A glutamine in a loop of the target, a bacterial RidA family protein, sits at the heart of the site considered here, offering an amide that can both donate and accept hydrogen bonds. The binder is a nanobody, numbered sequentially along its chain rather than by an antibody convention. All structures and binding outcomes described here are computed, not measured.

Target sequence: MAIEKQVVRYGPMEQFIPEGVRSGDLLTLSGQVSLDASGAVVGEDDIAAQVVQAYKNVKEVLSHFDATMDNIVDEMWLVTDISNVMASMGTVWPLRAEAYGVANPDVSQTLVQVGGLAMPGLMIEVKCIARV

Starting nanobody: QVQLQESGGGLVQAGGSLRLSCAASGSTGRVLANGWYRQAPGKQRELLASIFSDGILKYADSVKDRFTISRDNAKNTVYLQINSLKPEDTAVYYCNSIDIDDDGYRYIYWGQGTQVTVSS

Predicted structure:
Amino acid sequence: MAIEKQVVRYGPMEQFIPEGVRSGDLLTLSGQVSLDASGAVVGEDDIAAQVVQAYKNVKEVLSHFDATMDNIVDEMWLVTDISNVMASMGTVWPLRAEAYGVANPDVSQTLVQVGGLAMPGLMIEVKCIARV
Amino acid sequence: QVQLQESGGGLVQAGGSLRLSCAASGSTGRVLANGWYRQAPGKQRELLASIFSDGILKYADSVKDRFTISRDNAKNTVYLQINSLKPEDTAVYYCNSIDIDDDGYRYIYWGQGTQVTVSS
């Protein structure tokens, strides 16, 4: 049986992938990275700036589905240098909490190092699953 | 480093046609897709047409009966034929290229744009 999908497609990779796909009450977001609308990397060598931009992009995708950060139930941090991220946690973990608007978001979480991300200079990709 | 240069814009009367060109130069990996976009003053940049490395073409619904994208691989040039032009088509037209290098990294290149002005 074919699954009905509501697809939102925009942004620098719109030719290839949607930014979000909703099926029923499940919303999955493509992994969000520190790119602006033109596809330029924001904050090269700056993990804090990249965290801020990635969550800004997460919020934009959610808005196309009339959803907010409160709808997110699971997130994954795919990072290129886990030692750098751990050394920066005093800065980036509060920025994450600020994106959610609560000190301790009720969101399951994975942090993992990967061999690389799609464009040079990217340090983090945030993959989210939401319930709407 | 890929450089893209649009040409072929200009002033044209409603009902007319233009052929826009996007010439690519410089060292590059492999092209995954080329696109044509436009941006009118005060509006967001709008994707009009795509040509993918496998030859698939895609068009925005607003232009699919009037615009045609093509590519001449020998000249490293992508074209947009824009027919039956309306004043609403007035905008700066941009091409882009999404490339991939031997390490699998993606790169997004934009041209500087060419102005199309359609008079009534």

The site comprises target loop residues G11 to F16, S38 and G39, and L117 to P120. At the start, the glutamine, Q15, forms hydrogen bonds with the binder's Y37, S50 and N34 backbone, and rests against L47 and F52. Binder residues L32, A33, F52 and I98 surround target F16, CDR3 residues 105 to 108 run along target A118 to P120, and framework W110 bonds to the backbone of target S38. Every edit is made in the binder, and each mutant is compared with the parent sequence, the best design up to that point.

The mutant S50→A/Y105→V is predicted to bind much more weakly. In the parent, S50 in CDR2 bonds to target Q15, and Y105 in CDR3 lies against target M119 and P120. Alanine lacks the hydroxyl and valine the broad ring, so either loss could matter, but the mutant cannot be placed reliably on the target.

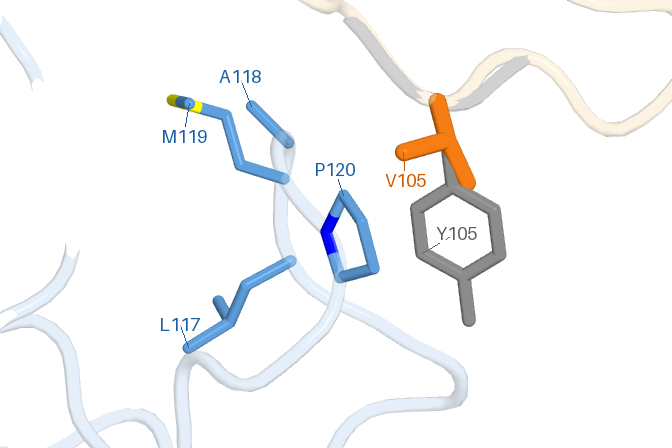
Y105→V, laid onto the parent's pose near target L117, A118, M119 and P120, with the old side chain gray, the new one orange and target residues blue. Only one of the repeated predictions is pictured each time, with dashes for its possible hydrogen bonds; the discussion ignores those that don't recur across predictions.

Y105→N alone is computed to be strongly unfavorable. Again no dependable binding arrangement emerges. A small polar amide is probably a poor substitute for an aromatic ring against the nonpolar surfaces of target M119 and P120.

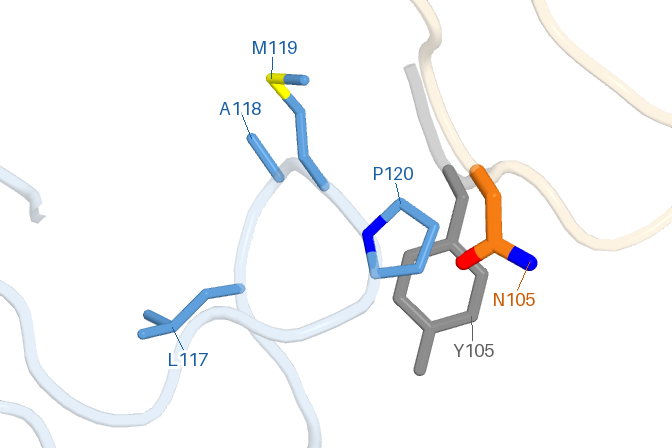
Y105→N beside target L117, A118, M119 and P120.

With R106→L, the modelled interaction gets stronger. This CDR3 residue bonds to target A118 backbone to backbone both before and after the edit, and binder I108 now also reaches target P12. Leucine may suit the nonpolar surroundings better than a long, charged arginine. R106→L enters the parent sequence.

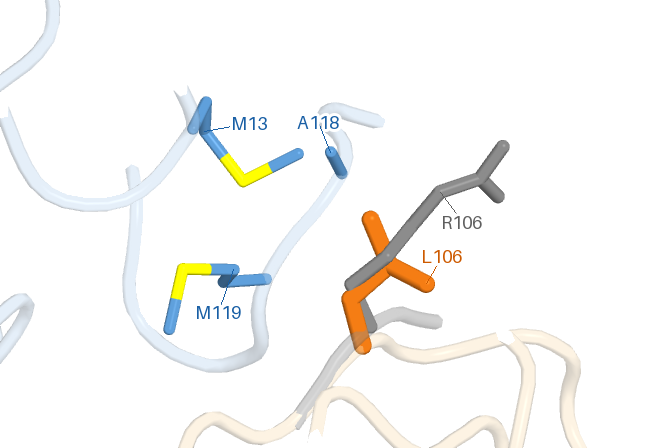
R106→L with target M13, A118 and M119.

L106→F/Y107→L is expected to reduce affinity. F106 keeps the backbone bond to target A118 and adds contact with M13, while L107 meets target P120 as the tyrosine did. Elsewhere, a hydrogen bond that the parent makes from CDR3 residue N96 to target Q15 disappears. That loss may outweigh the added contact, though it cannot be assigned to either edit.

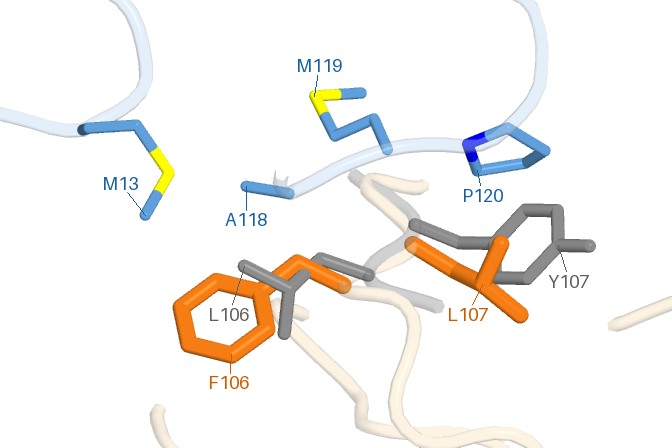
L106→F/Y107→L with target M13, A118, M119 and P120.

Y105→N, now in the parent carrying L106, is predicted to bind more weakly. Asparagine still touches target P120 but gives up M119, which supports the inference that the tyrosine ring is useful because it spans both.

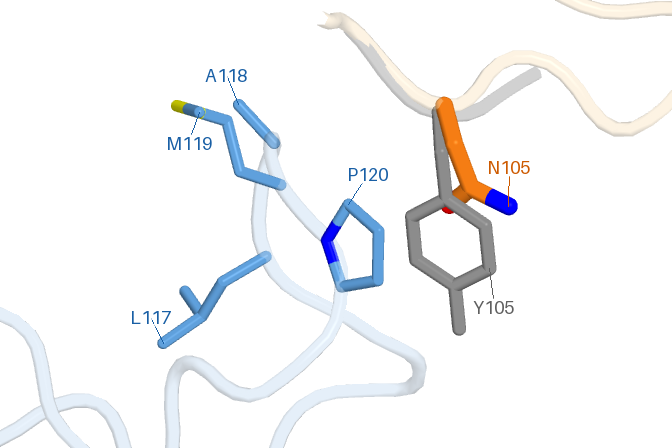
Y105→N near target L117, A118, M119 and P120.

I108→S is expected to hurt considerably. The parent's CDR3 isoleucine bridges target P12 and M119, which belong to different loops. The mutant has no trustworthy modelled position, plausibly because a short, polar serine cannot fill that nonpolar gap.

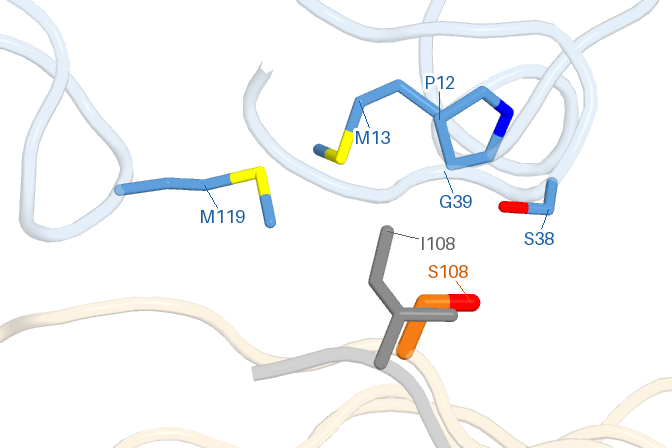
I108→S among target P12, M13, S38, G39 and M119.

For S50→H, the modelled interaction gets much weaker. Serine sits close against target Q15 and bonds to it, whereas the histidine mutant settles into no reliable complex. Histidine can form hydrogen bonds too, but its ring is probably too large for this spot.

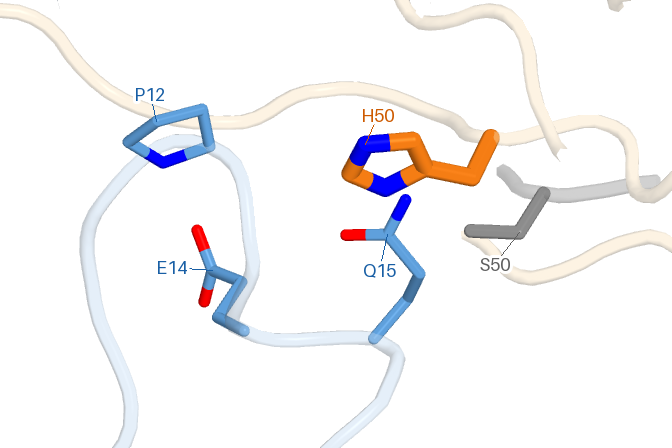
S50→H beside target P12, E14 and Q15.

I108→V is computed to be highly unfavorable. Valine retains contact with target P12 but no longer reaches M119. It is just one carbon smaller than isoleucine, so nonpolar character alone seems insufficient here without the length to touch both loops.

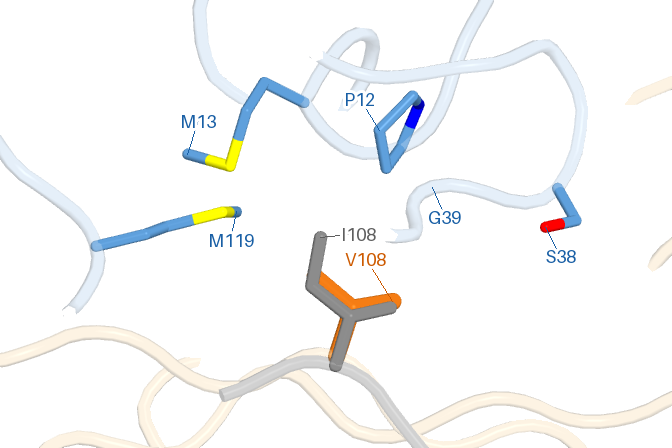
I108→V among target P12, M13, S38, G39 and M119.

The I98→F mutant is predicted to bind more weakly. This CDR3 position extends its contacts from target F16 to P12 and Q15 as well, and binder L106 picks up target M119. However, the bonds to Q15 from S50 and the N34 backbone are lost, as is the contact of I108 with P12. The larger ring appears to gain surface by disturbing the fit around the glutamine.

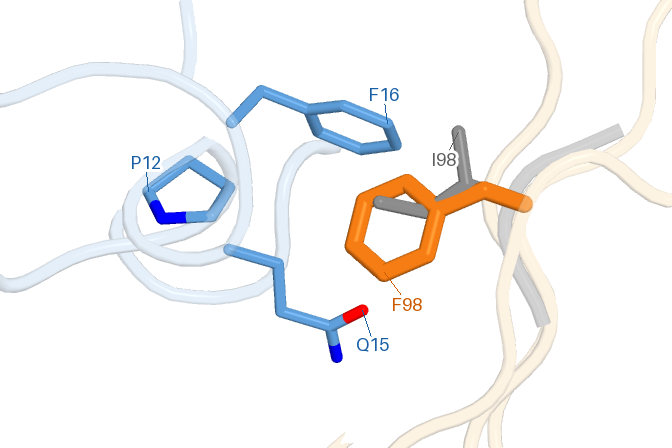
I98→F with target P12, Q15 and F16.

A33→M is expected to reduce affinity sharply. The CDR1 alanine touches target F16, and methionine reaches Q15 in addition. Meanwhile, Q15 loses its bonds to binder Y37 and the N34 backbone, suggesting that the longer side chain crowds it away from these partners.

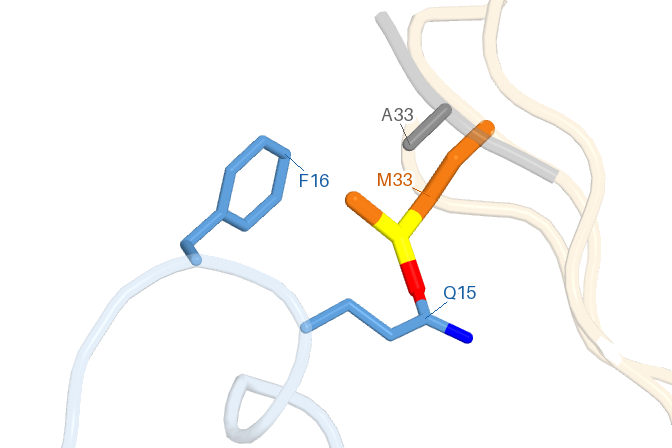
A33→M beside target Q15 and F16.

With A33→V/F52→I, the modelled interaction gets weaker. V33 still meets target F16, but I52 in CDR2 only grazes Q15, where phenylalanine covered both Q15 and F16. The bonds to Q15 from N96 and the N34 backbone also go. Extra bulk at 33, the missing ring at 52, or both could be responsible.

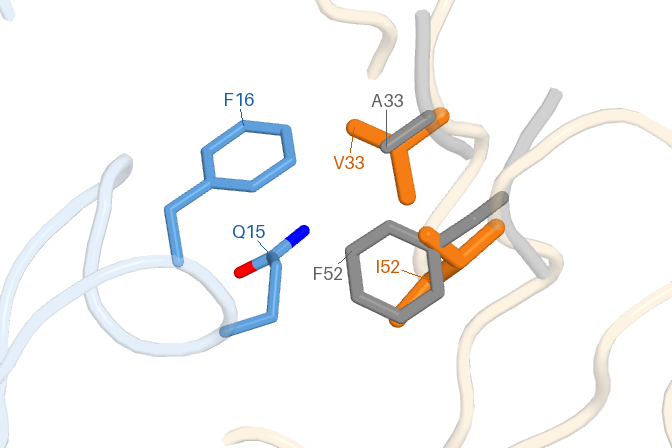
A33→V/F52→I with target Q15 and F16.

G35→S/L106→D is predicted to bind far more weakly. In the parent, G35 in CDR1 just brushes target Q15 and L106 makes the backbone bond to target A118, while the mutant cannot be positioned with any certainty. Serine might crowd the glutamine, and aspartate brings a charge into nonpolar surroundings, but their effects cannot be separated.

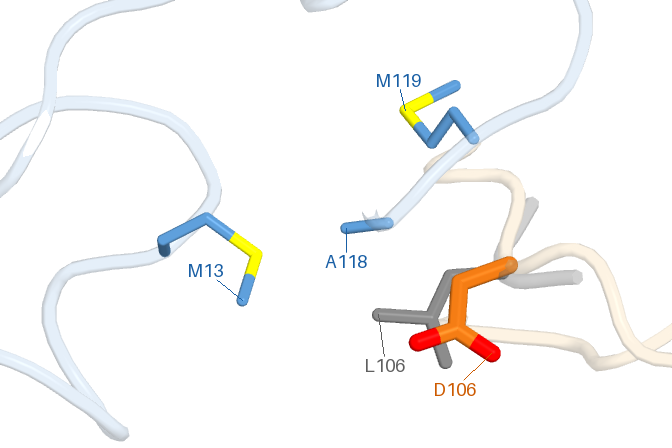
L106→D near target M13, A118 and M119.

N34→Y/N96→K is expected to enhance affinity. Y34 in CDR1 preserves the backbone bond to target Q15. K96 bonds to Q15 as asparagine did and also reaches the backbone of target P12, a fitting partner for an amine on a long side chain. Binder Y37 moves its hydrogen bond from Q15 to target E14, and I98 gains contact with target M13. Neither edit can be credited alone, and both pass into the parent sequence.

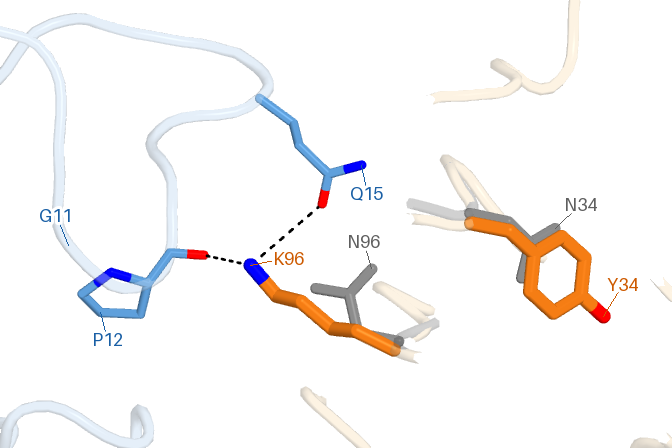
N34→Y/N96→K with target G11, P12 and Q15.

I108→K is computed to be very unfavorable. The isoleucine between target P12 and M119 gives way to a charged residue, and no credible complex is obtained. Lysine has ample length, so together with the serine and valine mutants it suggests that this position needs both reach and nonpolar character.

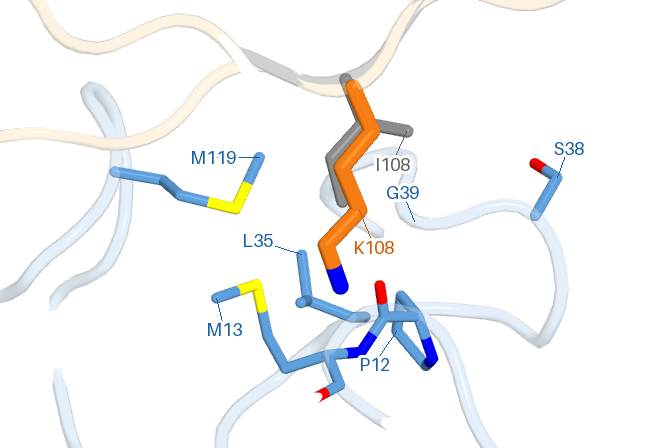
I108→K, laid onto the parent's pose among target P12, M13, L35, S38, G39 and M119.

For K96→N/D103→Y, the modelled interaction gets far weaker. The restored asparagine makes only marginal contact with target Q15, and lysine's bonds to Q15 and the P12 backbone are gone. So are the Y37 bond to target E14 and the I98 contact with target M13. Position 103 in CDR3 has no persistent target contact in either form, which makes the loss of lysine the likelier cause, although that edit is not isolated.

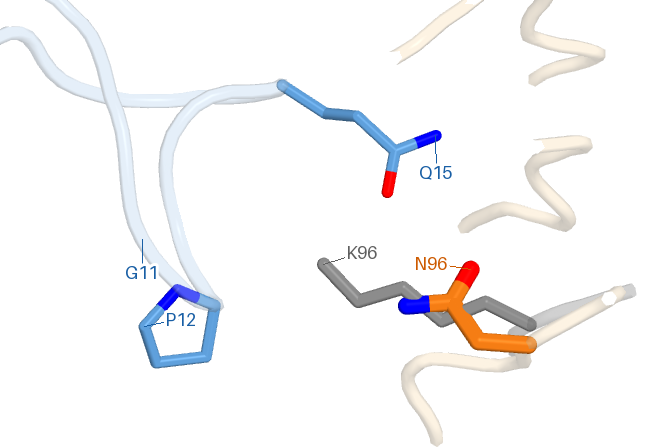
K96→N near target G11, P12 and Q15.

I56→T is expected to help. Neither isoleucine nor threonine at this CDR2 position makes lasting contact with the target, so the contacts do not explain the gain. The edit is carried forward.

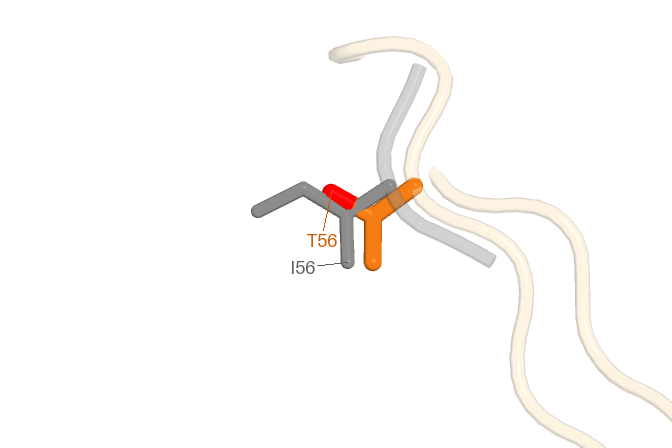
I56→T, with no target residue close enough to be drawn.

The best design overall is N34→Y/I56→T/N96→K/R106→L. It has a confidently modelled interface and is predicted to bind much more tightly than the starting nanobody.

Final nanobody: QVQLQESGGGLVQAGGSLRLSCAASGSTGRVLAYGWYRQAPGKQRELLASIFSDGTLKYADSVKDRFTISRDNAKNTVYLQINSLKPEDTAVYYCKSIDIDDDGYLYIYWGQGTQVTVSS

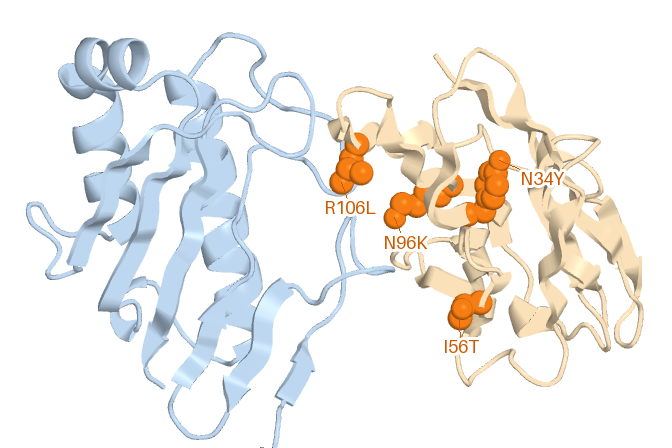
The whole final complex, with the target pale blue, the binder pale orange and side chains that differ from the start shown as orange spheres.

The predictions favor a binder that surrounds target Q15 with hydrogen-bond partners and leaves it room. In the best design, these are a small serine at 50, the backbone of residue 34, and a lysine at 96 that also reaches the target's P12 backbone, with Y37 bonding to neighboring E14. Around target F16, they favor a small alanine at 33 and isoleucine at 98, and the best design retains L32 and the aromatic F52 there.

Along CDR3, the preferred side chains are a tyrosine at 105 spanning target M119 and P120, a leucine at 106 beside M13 with its backbone bonded to A118, and an isoleucine at 108 bridging P12 and M119. Y107 against P120 and W110 against S38 complete this part of the interface. The predictions argue against a small polar residue at 105, a shorter, polar or charged one at 108, and added bulk at 33, 50 or 98, where any new contact seen comes at the expense of hydrogen bonds to target Q15.